Engineer: What is the starting design, and how does it sit on its target?

The target is a bacterial HTH cro/C1-type domain-containing protein, possibly just one domain of it: MTVSETKPSSRMKVAENVRVLRMAMGVSQEALALKAGFHRTYVSQVEREMVNLTVDNLDKLARALKVDSARLLAIPRKKKEKASP

The binder is a nanobody, numbered sequentially along its chain: EVQLVESGGGLVQTGGSLRLSCTASGSISSFDFIGWYRQVPGTQYELVAGIFLGEGILYEDSVKGRFTISRDNAKNTLYLQMNSLKPEDTGMYYCAGVMPGSRSLSWGQGTQVTVSS

Here is the predicted structure of the unmutated complex.
Amino acid sequence: MTVSETKPSSRMKVAENVRVLRMAMGVSQEALALKAGFHRTYVSQVEREMVNLTVDNLDKLARALKVDSARLLAIPRKKKEKASP
Amino acid sequence: EVQLVESGGGLVQTGGSLRLSCTASGSISSFDFIGWYRQVPGTQYELVAGIFLGEGILYEDSVKGRFTISRDNAKNTLYLQMNSLKPEDTGMYYCAGVMPGSRSLSWGQGTQVTVSS
């Protein structure tokens, strides 16, 4: 019996990395969507893992966030579960 | 709860140079993203330069080729070397970063940079 642990999906990777970078740039989900040329709700849907992104749309997000598209697929750091002195 | 403390700001003539430092109370490599932000009075904060966990470096277009971001993990310090300074670079400069699982940036207190004509 194998342990049922899964790696983050590409949707999850994109969702978390977009959130981090958007926060780093200080822009709202709607502002990023408009900057990247998407419908105003698109970034919200991406961050909620509701979108199967095309490679071209990943590039549009990356360009708006001023990063290489590979950065949006980087493995997110997991929050430290028990870090209390 | 890593604290960030900036230093190195000051008054400099157009064309001059400054080096900003940001010292972290904990490990600077614990940030998913850490960088320098600036605010001109009456405007929003803008990202000047930043470093992602790993190797990604980001520069705002107007500072490319003039500013260099770097870090020294052993000293828990983030640097911004600012060359060829212009009056439009004047502003309050902040070190800030995104901690894993955080909903907001962790900010320093800022250091003033003033570039005179």

Analyst: It has no position on the target that can be trusted. Every structure and effect discussed here comes from a computer prediction, and none is measured.

Engineer: The first step is Leu53→Glu/Val98→Trp, in the binder's CDR2 and CDR3, where neither residue has known contacts. Is this variant expected to bind worse?

Analyst: Yes, worse. It adds a negative charge and a bulky ring, but still finds no reliable placement, so contacts cannot explain the loss.

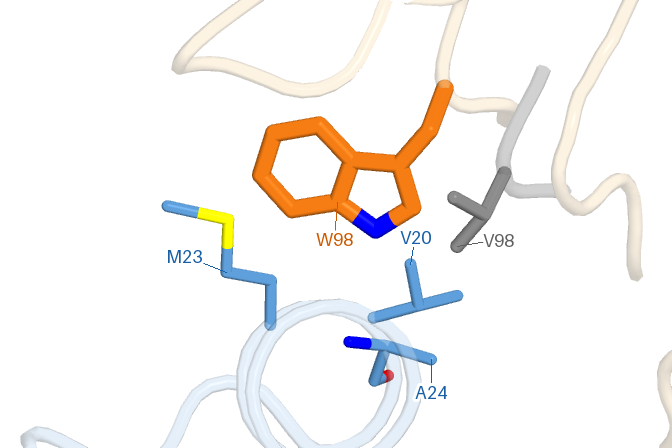
Val98→Trp with target Val20, Met23 and Ala24, showing the old side chain in gray, the new one in orange and target residues in blue. Throughout, dashed lines are the polar contacts of just the one model drawn; the text counts only contacts that most of the models share.

Engineer: Is Leu105→Phe, at another CDR3 position with no known partner, a poorer predicted binder than the parent?

Analyst: Yes, a poorer one. The side chain stays hydrophobic and becomes aromatic, and the binding mode remains unresolved.

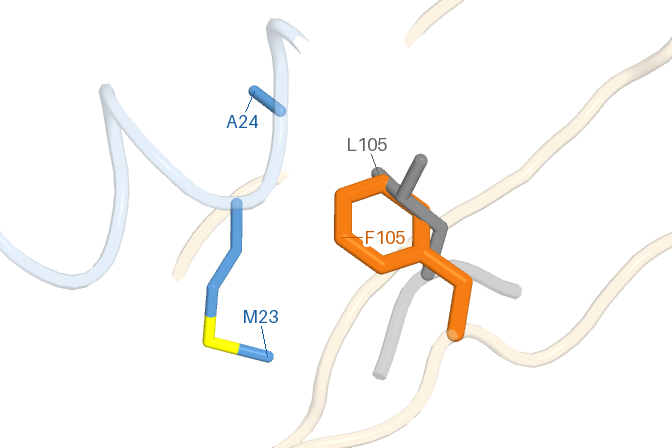
Leu105→Phe with target Met23 and Ala24.

Engineer: Following Val98→Pro alone, still with no contacts to go on, how does the binder compare?

Analyst: It is predicted to bind worse, again without a settled position. Proline restricts the backbone and removes a hydrogen-bond donor, which might disturb the base of CDR3.

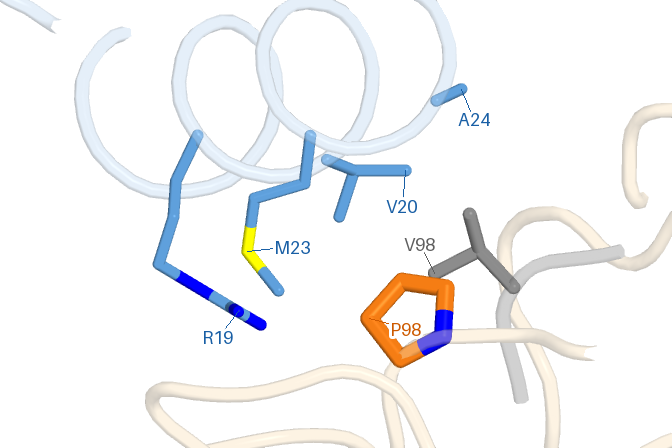
Val98→Pro with target Arg19, Val20, Met23 and Ala24.

Engineer: Pro100→Leu replaces a CDR3 proline whose contacts are also unknown. Does predicted binding get worse?

Analyst: It does. The loop may lose useful stiffness, though with no dependable complex that is a guess.

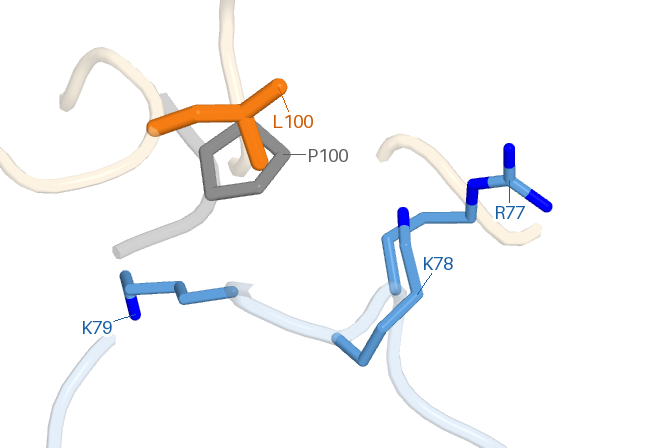
Pro100→Leu with target Arg77, Lys78 and Lys79.

Engineer: Leu53→Tyr/Val98→Ile returns to the first two positions, still without defined partners. Is it a poorer binder in the model?

Analyst: No, a better one, and it becomes the parent. An interface now emerges. The binder's Tyr53 hydrogen-bonds to target Asn17 and lies against Val20, Pro76 and Arg77, while its Ile98 rests on Val20, Met23 and Ala24. Those three form a hydrophobic patch on a helix, which plausibly suits isoleucine's extra carbon. The changes arrive together, so neither can take sole credit.

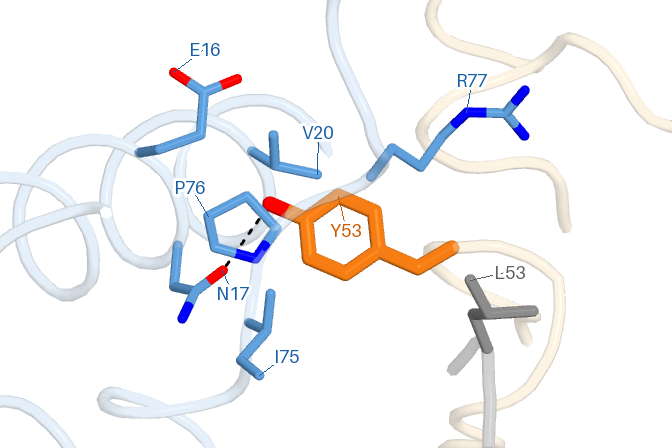
Leu53→Tyr with target Glu16, Asn17, Val20, Ile75, Pro76 and Arg77.

Engineer: The binder's Leu105 now grazes target Met23. How does Leu105→Gly compare with this parent?

Analyst: Predicted binding is far worse, and the placement becomes uncertain again. So light a contact hardly explains that. Leucine may also support CDR3, whereas glycine removes the side chain and loosens the backbone.

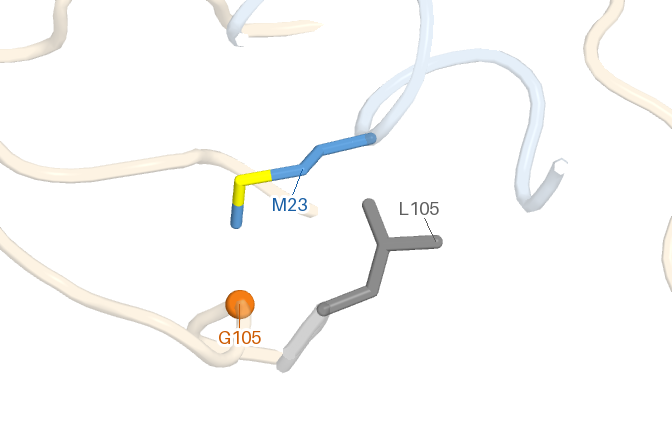
Leu105→Gly with target Met23.

Engineer: In CDR1, Phe31 brushes target Arg77, and in CDR2, Leu58 just reaches target Leu21 and Val67. Is Phe31→Leu/Leu58→Glu expected to bind worse?

Analyst: Yes, worse, with no trustworthy arrangement left. A charge beside two hydrophobic residues could be costly, as could losing the ring at 31, but the effects cannot be separated.

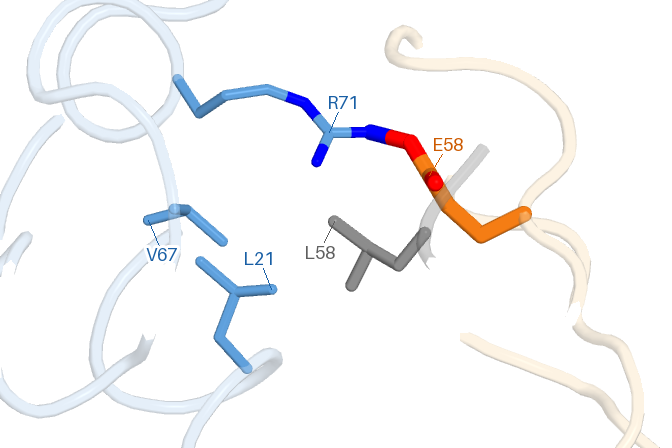
Leu58→Glu with target Leu21, Val67 and Arg71.

Engineer: Phe52→Gly/Leu58→Lys changes that leucine again, along with a CDR2 ring lying against target Leu21 and Arg71. Is this a poorer predicted binder?

Analyst: Yes, poorer, and the nanobody shifts. Gly52 makes a backbone hydrogen bond to Arg71, while Lys58 finds no lasting partner. Tyr53 leaves Asn17 and Val20 and picks up Leu21 and Val67, and the binder's Asp32 loses a salt bridge to target Arg19. Removing the ring may leave a gap that the binder moves to fill, though the lysine could contribute.

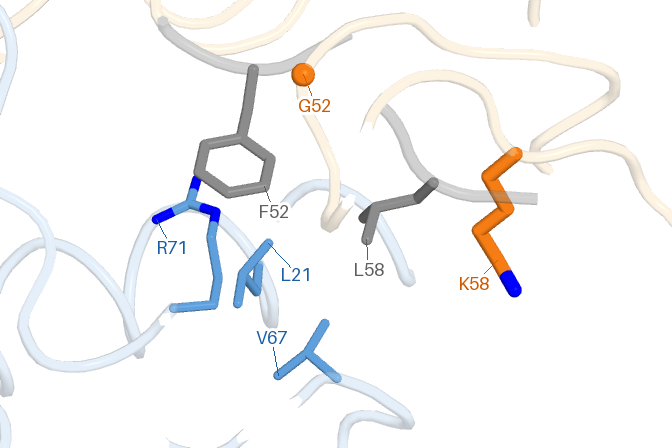
Phe52→Gly/Leu58→Lys with target Leu21, Val67 and Arg71.

Engineer: Phe31→Pro/Ile98→Tyr alters the light touch on target Arg77 and the packing on Val20, Met23 and Ala24. How does it compare?

Analyst: It is computed to bind far worse and has no credible position. Tyrosine may be too large for the space against the helix, or proline may distort CDR1.

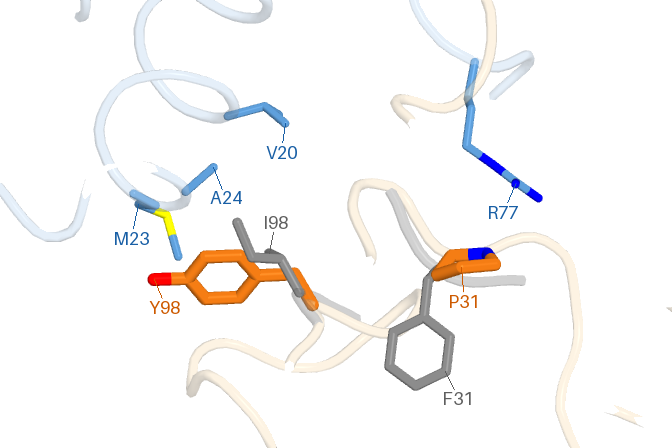
Phe31→Pro/Ile98→Tyr, laid onto the parent's pose, with target Val20, Met23, Ala24 and Arg77.

Engineer: Phe31→Tyr/Phe33→Ile changes two CDR1 rings, the first skimming target Arg77 and the second covering Ala24. Is binding predicted to suffer?

Analyst: Yes, severely, and the complex is no longer well defined. Alanine is small enough to let a flat ring lie close to the helix, a fit that branched isoleucine may not reproduce. The added hydroxyl at 31 could also be responsible.

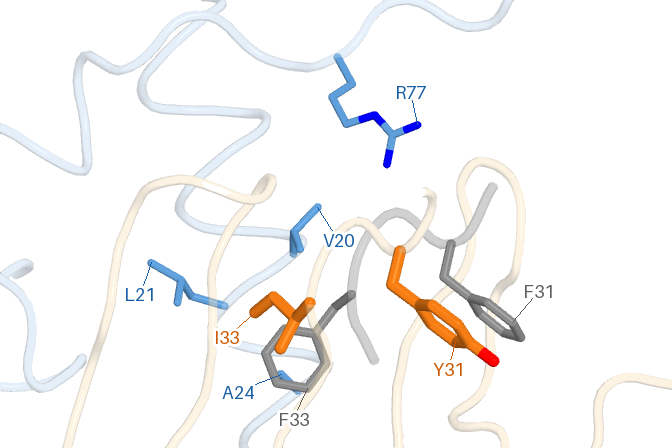
Phe31→Tyr/Phe33→Ile with target Val20, Leu21, Ala24 and Arg77.

Engineer: The binder's Tyr53 hydrogen-bonds to Asn17 and touches Val20, Pro76 and Arg77, while neighboring Gly54 has no consistent contact. Is Tyr53→Phe/Gly54→Asp a poorer binder in the model?

Analyst: No, a far better one, and it is the new parent. Phe53 keeps the packing on Pro76 and Arg77, and Asp54 forms a salt bridge with target Arg71. The binder's Ser30 gains a backbone hydrogen bond to Arg77, while Asp32 loses its bridge to Arg19. The new charge pair is an appealing explanation, although it is not isolated from the change at 53. The Asn17 hydrogen bond is evidently dispensable in this combination.

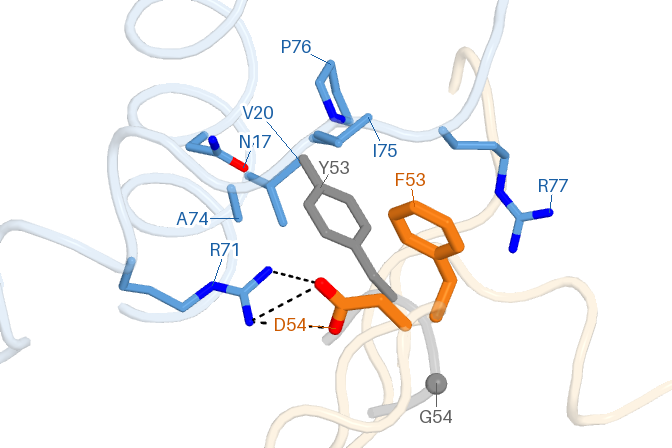
Tyr53→Phe/Gly54→Asp with target Asn17, Val20, Arg71, Ala74, Ile75, Pro76 and Arg77.

Engineer: Gly56, also in CDR2, makes only glancing contact with target Arg71. How does Gly56→Phe compare?

Analyst: It is predicted to bind better and is carried forward. Phe56 packs against Arg71, and the binder's Ser102 gains a backbone hydrogen bond to target Arg19. Phe52 lets go of Arg71, and Leu58 of Val67. This single change probably helps because a ring can cover arginine's long chain and flat, charged tip while leaving room for a salt bridge.

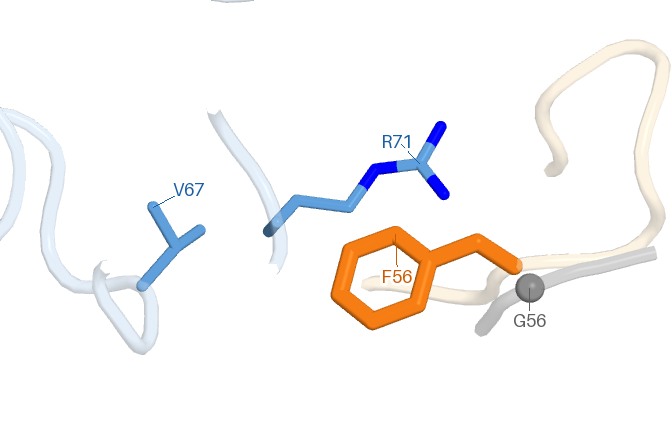
Gly56→Phe with target Val67 and Arg71.

Engineer: Phe33→Tyr/Phe56→Leu alters the rings on target Ala24 and Arg71, respectively. Is it expected to bind worse?

Analyst: Yes, worse, although both new residues keep those partners. The binder's Asp32 gains packing on Arg77 and Phe52 on Ala24, but Ile98 loses Ala24. Leucine may match arginine less well than a ring does, or the hydroxyl at 33 may disturb the fit against the helix.

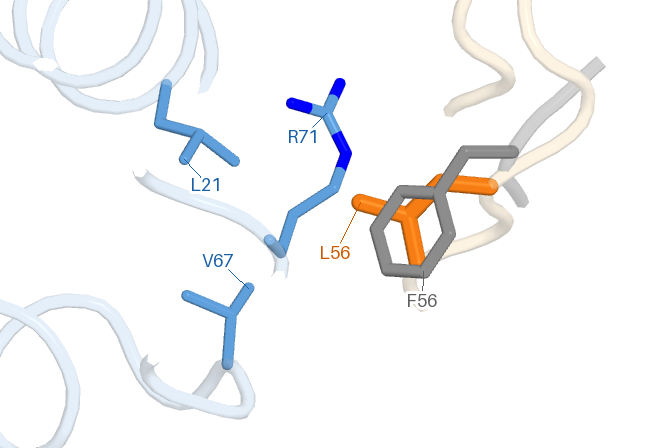
Phe56→Leu with target Leu21, Val67 and Arg71.

Engineer: In this parent, CDR1's Ser30 only brushes target Arg77. Is Ser30→Ile a poorer predicted binder?

Analyst: No, about equivalent, and the parent stays. Isoleucine makes the same faint contact, which suggests that this side chain lies at the rim, where extra hydrophobic bulk adds little.

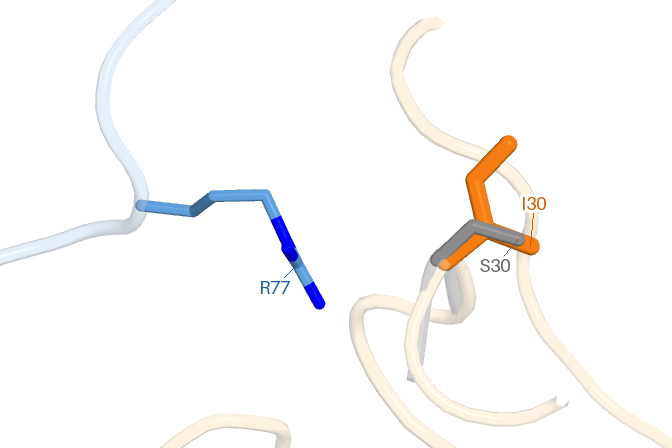
Ser30→Ile with target Arg77.

Engineer: Phe56→Ser/Ile57→Leu replaces the ring on target Arg71 and a CDR2 neighbor with no persistent target contact. How does that compare?

Analyst: Its predicted binding is far worse. Ser56 hydrogen-bonds to Arg71, and Leu57 still has no regular partner. The binder's Phe52 regains Arg71, and Pro100 meets Arg77. A small polar group seems a poor replacement for the ring's broad coverage, though the change at 57 might also reshape the loop.

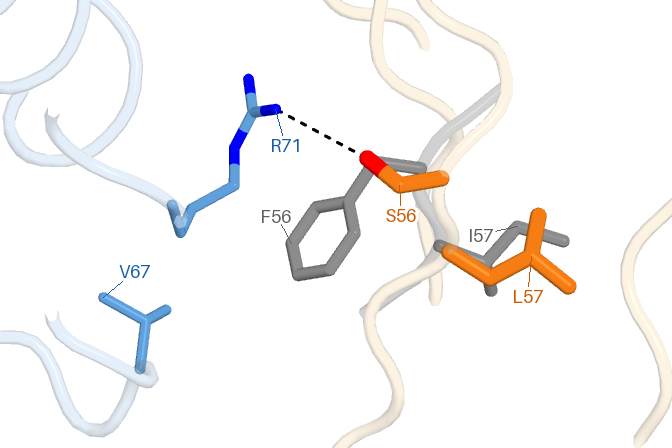
Phe56→Ser/Ile57→Leu with target Val67 and Arg71.

Engineer: Leu105→Phe comes up again, now with the binder's leucine nestled against target Met23. Is predicted binding worse on this parent?

Analyst: Yes, worse. Phe105 still contacts Met23, but Ile98 loses Val20 and Ala24. The larger ring may nudge CDR3 away from the helix. With glycine also faring badly earlier, leucine's intermediate size appears to suit this spot.

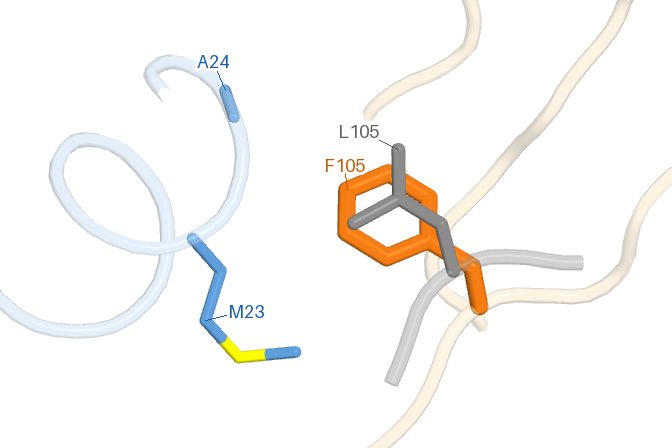
Leu105→Phe with target Met23 and Ala24.

Engineer: Which design is best overall?

Analyst: The one carrying Leu53→Phe/Gly54→Asp/Gly56→Phe/Val98→Ile. It is predicted to bind far better than the start, and its modelled interface is confident.

Its sequence is: EVQLVESGGGLVQTGGSLRLSCTASGSISSFDFIGWYRQVPGTQYELVAGIFFDEFILYEDSVKGRFTISRDNAKNTLYLQMNSLKPEDTGMYYCAGIMPGSRSLSWGQGTQVTVSS

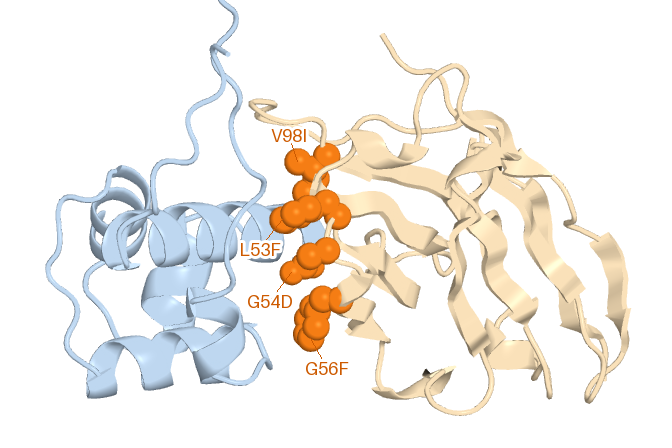
The whole final complex, with the target in pale blue, the binder in pale orange and side chains that differ from the start as orange spheres.

Engineer: So what does this target want from a binder?

Analyst: The predictions favor hydrophobic cover for the helix bearing target Val20, Leu21, Met23 and Ala24. The binder supplies mid-sized aliphatic side chains at Ile98 and Leu105, and rings at Phe33 and Phe52. Its framework Tyr37 also packs on Ala24 and hydrogen-bonds to that residue's backbone.

They also favor engaging the arginines. Target Arg71 takes an acid, Asp54, together with a ring, Phe56. In the target's loop, Pro76 and Arg77 take the ring of Phe53. Arg77 also has backbone hydrogen bonds with the binder's Ser29 and Phe31 and a salt bridge with Asp32, although that aspartate sits near the like charge of target Glu16. Target Arg19 has a backbone hydrogen bond with Ser102. At binder position 30, serine and isoleucine serve about equally.

The predictions argue against glycine or phenylalanine at 105 and, on the starting design, against proline at 98 or leucine at 100. More tentatively, since these come only in paired changes, they favor avoiding large rings at 98, charges at 58, and replacements for the phenylalanines at 31, 33, 52 and 56.